The target was a bacterial protein containing an HxlR-type helix-turn-helix domain. The site was a patch where helices met strands and the loops beside them, and the binder was a helical miniprotein of 85 residues.

The target sequence: MPHKKTEHQLSQSKCPIARAAALVGDPWVLLILRELREEARRFNELRNAIANISPRTLSARLKFLEQEGIVARTVIPETPPHVEYSLTEKGRALVPIIAQLQEYGETWLKT

The starting binder: SRRQRVLEMFDYFHYFETEGPDRIRGMSPRERRAVRRRLDAMDDYLDELEEIARAAGGGSREEREFRQLIREARELIREVRRLVR

Here is the predicted structure of the unmutated complex.
């Protein structure tokens, strides 16, 4: 997948913008971060809130974000068990950026 | 709702996916049988939902989306079944 190879190469860049793009240059990542702004969410809540995302894509993106220290995964030991995701401190630092992207979309990319 | 019950299956599938092979390898035969029974019950429920969808005719966007959700759930049931064999 060219997208994954590009993310790895950018994450090693001496350019800070390139490193940030490795994290947020995927629209699914941005939408996941949007949903986690206010509260922890279980997998099905994220899937339902993000139109057209497949379970495989959502799972892969959450694994990526967990590996990068952006989201935290908590196992909830119910019957049946499930997992919830929340933003770490590193992930929460992206919230103002998400807010600016939302404002830009509302102002300049109207539907 | 029927849609919500199917969505809850994805929580269960995702849980297995995140636990990884080591956790699954450590399951007892009793635990594996319990998982297989739950997957069988899920398949039975999806069979019921497909029958309902077939009887309703189909073709609306909502019906097509629900059928796709069911197909995705079946795919994941197969995946978990492989993991717990």
């Amino acid at each position: 997948m060219p997208h994954k190879k590009t993310e790895h190469q950018l994450s090693q860049s001496k350019c800070p913008i390139a490193r940030a793009a490795a994290l947020v240059g995927d629209p699914w990542v941005l939408l996941i971060l949007r949903e986690l702004r206010e509260e922890a969410r279980r997998f099905n809540e994220l899937r339902n809130a993000i139109a057209n995302i497949s379970p495989r894509t959502l799972s892969a993106r959450l694994k990526f974000l967990e590996q990068e220290g952006i989201v935290a995964r908590t196992v909830i030991p119910e019957t049946p068990p499930h997992v919830e995701y929340s933003l770490t401190e590193k992930g929460r630092a992206l919230v103002p950026i998400i807010a600016q992207l939302q404002e830009y979309g509302e102002t300049w990319l109207k539907t | 709702s029927r849609r919500q019950r199917v969505l809850e299956m994805f929580d269960y599938f995702h849980y297995f996916e995140t636990e990884g092979p080591d956790r699954i390898r450590g399951m007892s035969p009793r635990e594996r049988r319990a998982v297989r029974r739950r997957l069988d019950a899920m398949d039975d429920y999806l069979d019921e939902l497909e029958e309902i969808a077939r009887a309703a005719g189909g073709g609306s966007r909502e019906e097509r989306e629900f059928r796709q959700l069911i197909r995705e759930a079946r795919e994941l049931i197969r995946e978990v079944r492989r993991l717990v064999r």

The binder's first helix lay across the site, from the target's Asn44 and Asn48, past Phe43 and Tyr85, towards Arg73. Its fourth helix approached the target's Arg47 and Pro55. All structures and effects described here came from a prediction model, and real binding may differ.

The first design, Thr18Val in the binder's first helix, gave a predicted gain. Threonine had rested against the target's Arg73, and valine kept that contact while also reaching Val83. Trading a hydroxyl for a methyl plausibly suited this partly nonpolar spot, although neighbouring binder residues gave up some contacts. Val18 was carried forward.

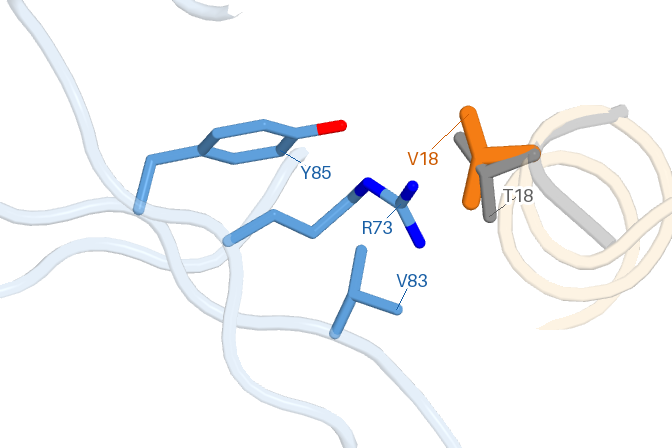
Thr18Val near the target's Arg73, Val83 and Tyr85, with the old side chain gray, the new one orange and target residues blue. Throughout, dashed lines are the polar contacts of just the one model drawn; the text follows the consensus of the predictions, so the two can differ.

Next came Leu76Met, in the fourth helix, and predicted affinity was essentially unchanged. In this background neither side chain made lasting contact with the target, so the swap had little to act on. Leucine stayed.

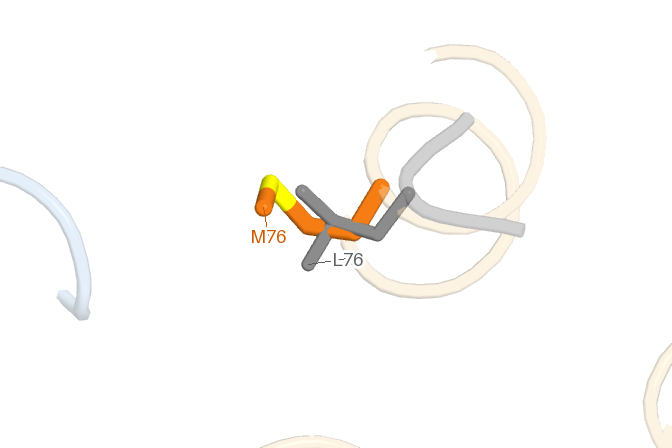
Leu76Met, with no target residue near enough to draw.

With Tyr15Val, predicted affinity decreased. The binder's tyrosine had lain against the target's Pro81 and His82. Valine touched both too, but presumably covered less of them than a broad ring, and the salt bridge from the binder's Glu19 to the target's Arg73 disappeared.

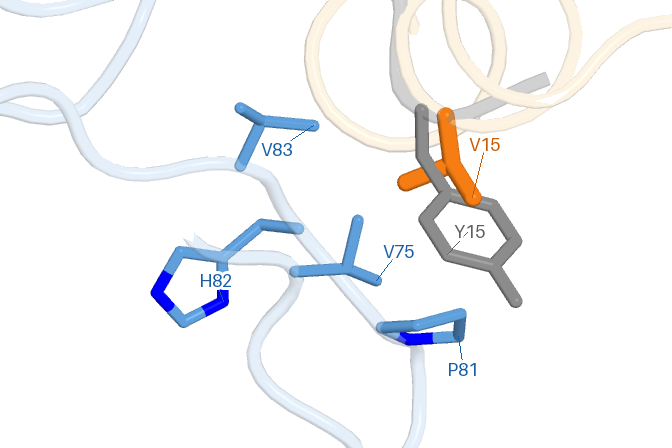
Tyr15Val beside the target's Val75, Pro81, His82 and Val83.

His14Tyr brought a large predicted loss. The binder's histidine had nestled among the target's Phe43, Ser59 and Tyr85, forming a hydrogen bond with Tyr85. With tyrosine, the model could not place the binder reliably. A longer side chain probably could neither fit that space nor reproduce the bond.

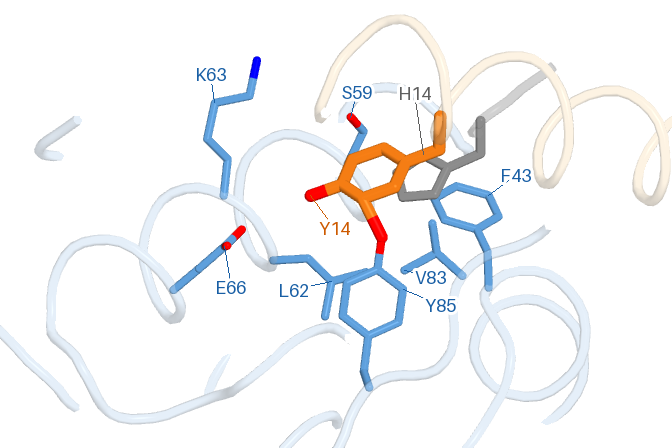
His14Tyr among the target's Phe43, Ser59, Leu62, Lys63, Glu66, Val83 and Tyr85.

Glu19Asn, in the loop after the first helix, came out behind in the prediction. Glutamate had paired with the target's Arg73 and touched Val75, whereas the shorter, neutral asparagine only grazed Val75 and Val83. The binder's Val18 also lost touch with the target's Val83. Reduced reach, lost charge or both could have been responsible.

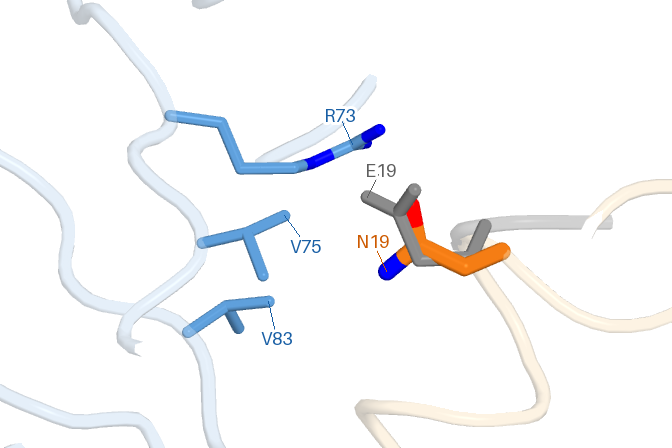
Glu19Asn near the target's Arg73, Val75 and Val83.

Tyr15Asp lowered predicted affinity sharply. The ring that had covered the target's Pro81 and His82 gave way to a small charged group, and no dependable arrangement of the complex emerged. Together with the valine result, this suggested that the position needed a broad, largely nonpolar surface.

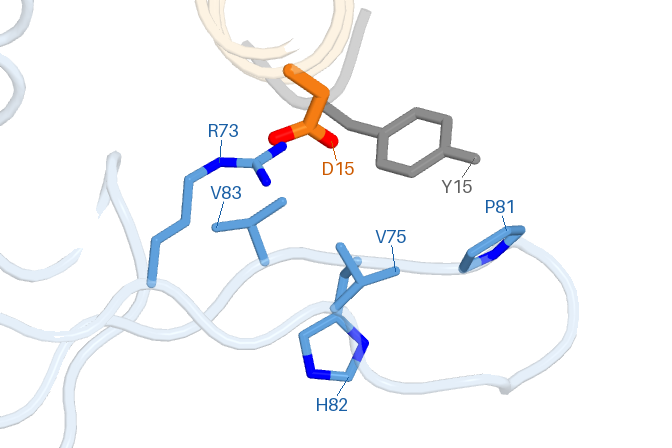
Tyr15Asp with the target's Arg73, Val75, Pro81, His82 and Val83.

The next design combined Asp11Leu and Arg38Lys, and it fell far behind in the prediction. The binder's Asp11 had formed a salt bridge with the target's Arg42 and hydrogen bonds with the Asn44 side chain and the backbone of Phe43 and Asn44. Arg38, in the binder's third helix, had leaned on the target's Pro80. After the swaps, the binder's placement was uncertain. Leucine's inability to make those polar bonds seemed the likelier cause, but neither swap was tested alone.

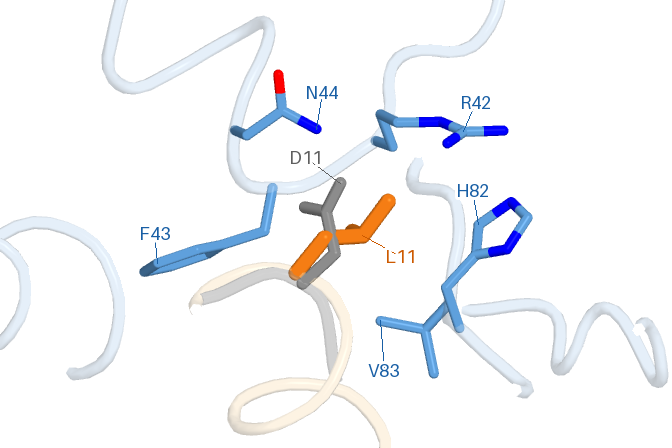
Asp11Leu, laid onto the earlier design's pose, with the target's Arg42, Phe43, Asn44, His82 and Val83.

For Phe10Arg, the result was a large predicted loss. The binder's phenylalanine had only brushed the target's Phe43 and Arg47, yet with arginine the model found no convincing docking. Repulsion between the new positive charge and Arg47 was a reasonable explanation.

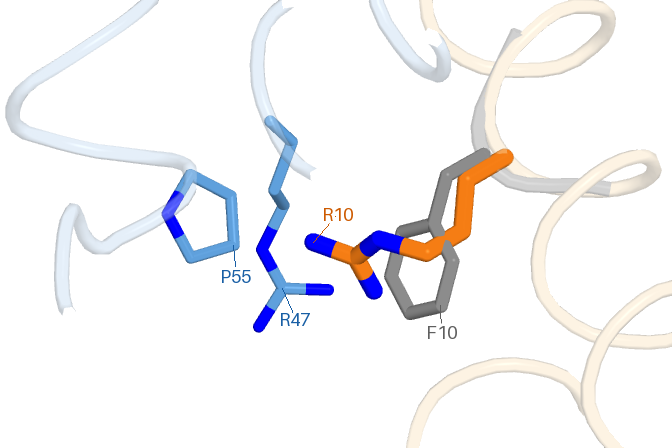
Phe10Arg near the target's Arg47 and Pro55.

Predicted affinity decreased with Val18Gln. Glutamine still met the target's Arg73 but no longer touched Val83, and the salt bridge from the binder's Glu19 to Arg73 was lost. New contacts elsewhere, including a salt bridge from the binder's Glu79 to the target's Arg56, did not compensate. A longer polar side chain apparently fitted less well here.

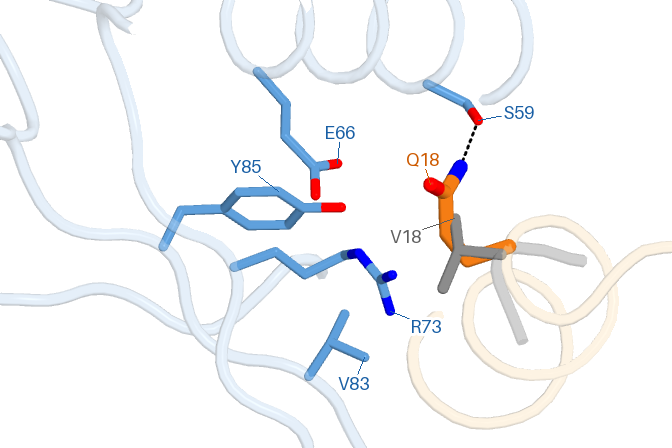
Val18Gln with the target's Ser59, Glu66, Arg73, Val83 and Tyr85.

Phe10Glu came out ahead in the prediction. Where phenylalanine had made only glancing contact, glutamate settled against the target's Phe43, Arg47 and Pro55 and formed a salt bridge with Arg47. Nearby, the binder's Arg3 gained a hydrogen bond to the target's Asn48, Leu7 met Arg47, and Glu72 met Pro55. The opposite results for arginine and glutamate pointed to charge complementarity with Arg47. This became the best design so far, carrying Val18 and Glu10.

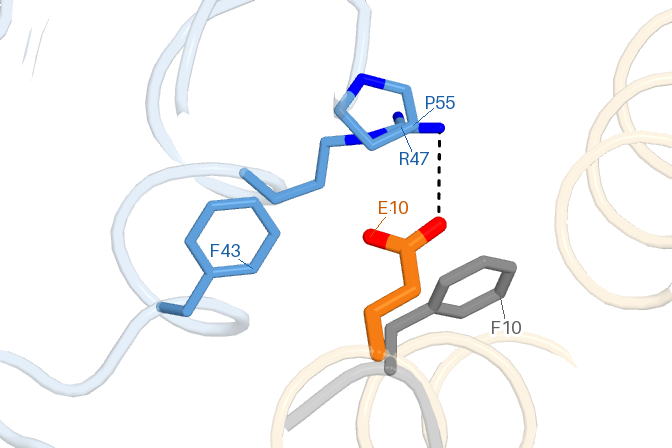
Phe10Glu beside the target's Phe43, Arg47 and Pro55.

Val18Thr, restoring the original residue, left predicted affinity about level. Threonine kept the contact with the target's Arg73 and lost that with Val83, which the binder's His14 picked up. Valine's earlier advantage therefore seemed to depend on background, with compact shape perhaps mattering more than polarity. Valine was retained.

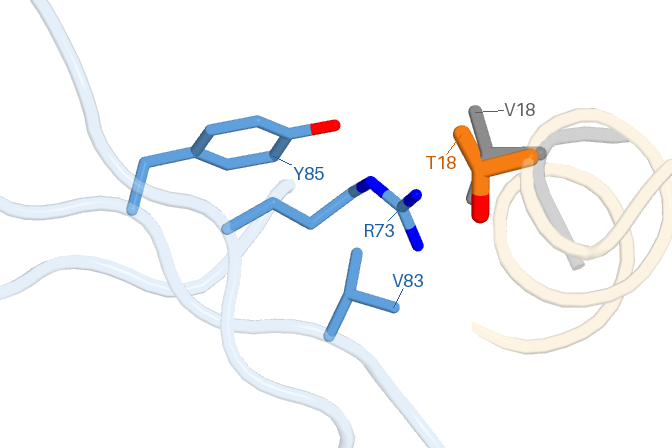
Val18Thr near the target's Arg73, Val83 and Tyr85.

Leu69Asn, in the fourth helix, caused a large predicted loss. Leucine had just skimmed the target's Arg47, and asparagine made no persistent contact. Elsewhere, the binder's Gln4 lost its hydrogen bond to the target's Asn44, Glu10 left Phe43, and Glu72 lost its salt bridge to Arg47. The leucine may have been supporting the binder's own helices and so positioning these residues.

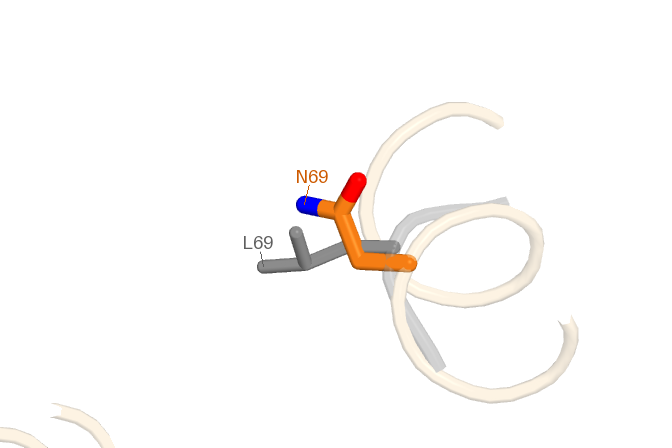
Leu69Asn, with the old binder laid onto the new pose and no target residue close enough to draw.

Leu69Val also came out far behind in the prediction. Valine made no lasting contact with the target, and the bond from the binder's Gln4 to the target's Asn44 again vanished. These small changes did not explain so large an effect. Nonpolar character alone was evidently insufficient, and leucine's size or stronger preference for helices may have mattered.

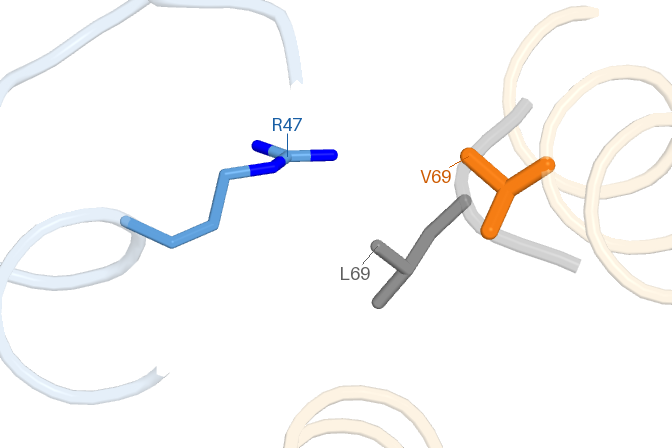
Leu69Val near the target's Arg47.

The swap Leu7Asp produced a predicted loss. The binder's leucine had lain against the target's Arg47 and Asn48, while aspartate touched Asn44 and formed a hydrogen bond with Asn48. However, the binder's Gln4 lost its bond to Asn44, and Glu72 lost both Arg47 and Pro55. The new bond apparently could not replace leucine's nonpolar bulk, so an acid near Arg47 was not automatically helpful.

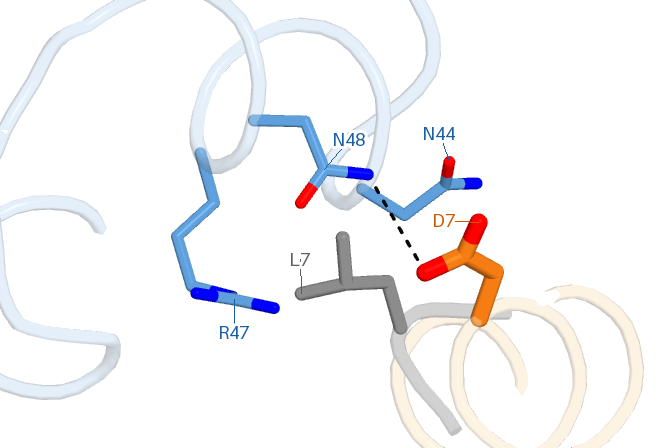
Leu7Asp with the target's Asn44, Arg47 and Asn48.

With Val18Trp, predicted affinity decreased steeply. Tryptophan kept contact with the target's Arg73 and reached Lys63, but gave up Val83, while the binder's Tyr15 shifted from the target's His82 towards Val75 and Val83. The large ring probably crowded a spot that accommodated valine or threonine.

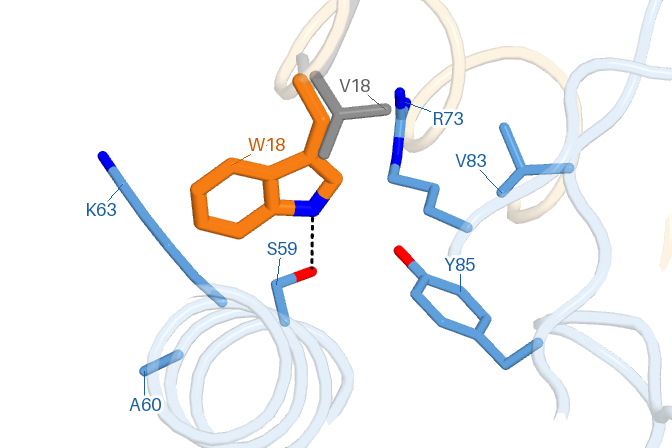
Val18Trp among the target's Ser59, Ala60, Lys63, Arg73, Val83 and Tyr85.

Leu76Met was tried again, now with Glu10 present, and predicted affinity increased. In this background both leucine and methionine touched the target's Pro55, so the contacts alone did not explain the difference. Flexible methionine may have fitted the proline ring better once the position was engaged, consistent with its lack of effect earlier. Met76 joined the best design so far.

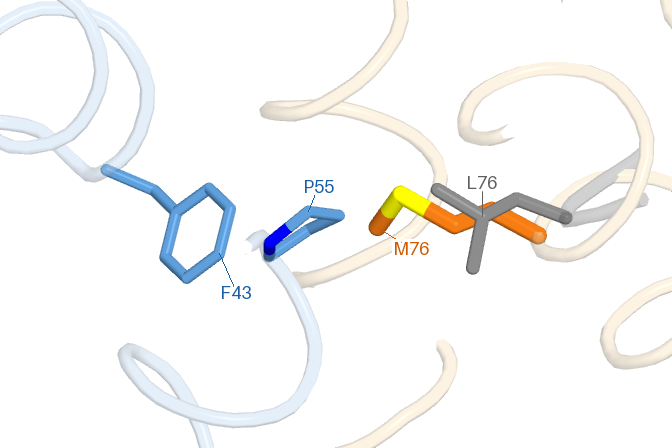
Leu76Met near the target's Phe43 and Pro55.

Glu19Gln and Arg61Pro, made together, yielded a predicted gain. Glutamine gave up glutamate's salt bridge to the target's Arg73 and its contact with Val75. Position 61, in the binder's fourth helix, had no regular contact with the target before or after. The binder's Asp11 gained contact with the target's His82, while Val18 lost Val83. These changes offered no clear explanation, and neither swap could be credited alone, but the salt bridge was dispensable in this combination. Both swaps were kept.

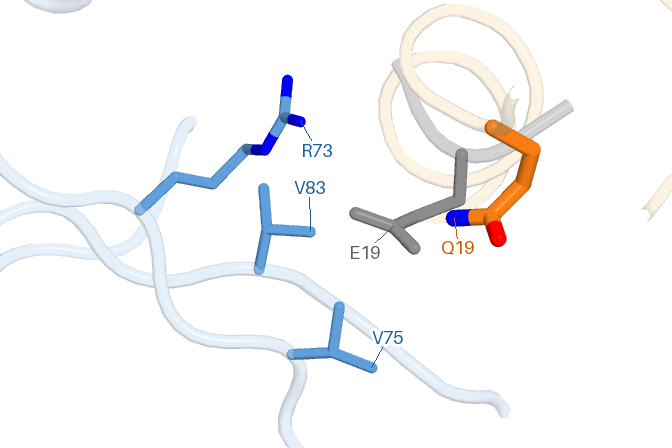
Glu19Gln near the target's Arg73, Val75 and Val83.

Gln68Arg made no appreciable difference in the prediction. Neither side chain at this fourth-helix position engaged the target consistently, which probably explained why the added charge was tolerated. Glutamine stayed.

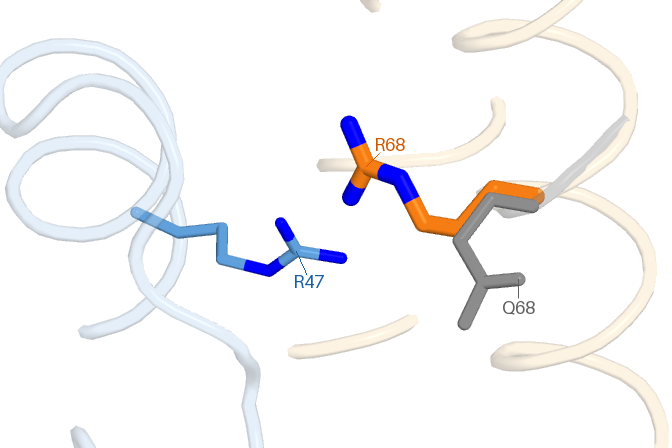
Gln68Arg with the target's Arg47.

The best design overall carried Phe10Glu, Thr18Val, Glu19Gln, Arg61Pro and Leu76Met. It came out far ahead of the start in the prediction, with a confidently modelled interface.

Its sequence: SRRQRVLEMEDYFHYFEVQGPDRIRGMSPRERRAVRRRLDAMDDYLDELEEIARAAGGGSPEEREFRQLIREAREMIREVRRLVR

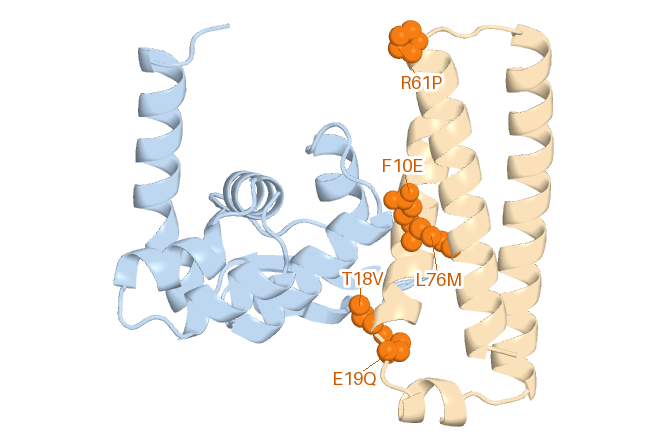
The final complex, with the target pale blue, the binder pale orange and side chains that differ from the start shown as orange spheres.

So what did this target want from a binder? The predictions favored an interface carried by the first helix, with an acid at position 10 facing the target's Arg47 and a histidine at 14 bonded to its Tyr85. Aspartate at 11 linked to the target's Arg42 and the backbone of Phe43 and Asn44, though its importance rested on a paired swap. Around this polar centre, the predictions favored leucine at binder position 7, a broad aromatic ring at 15 over the target's Pro81 and His82, and a compact residue such as valine at 18. In the fourth helix, they favored leucine at 69 and, with Glu10 present, methionine at 76 against the target's Pro55.

They disfavored a positive charge at binder position 10, a larger ring at 14, long or bulky side chains at 18, aspartate at 7, and smaller residues at 15 or 69. At 19 they disfavored asparagine but accepted glutamine alongside Pro61, so a salt bridge to the target's Arg73 appeared optional in that setting.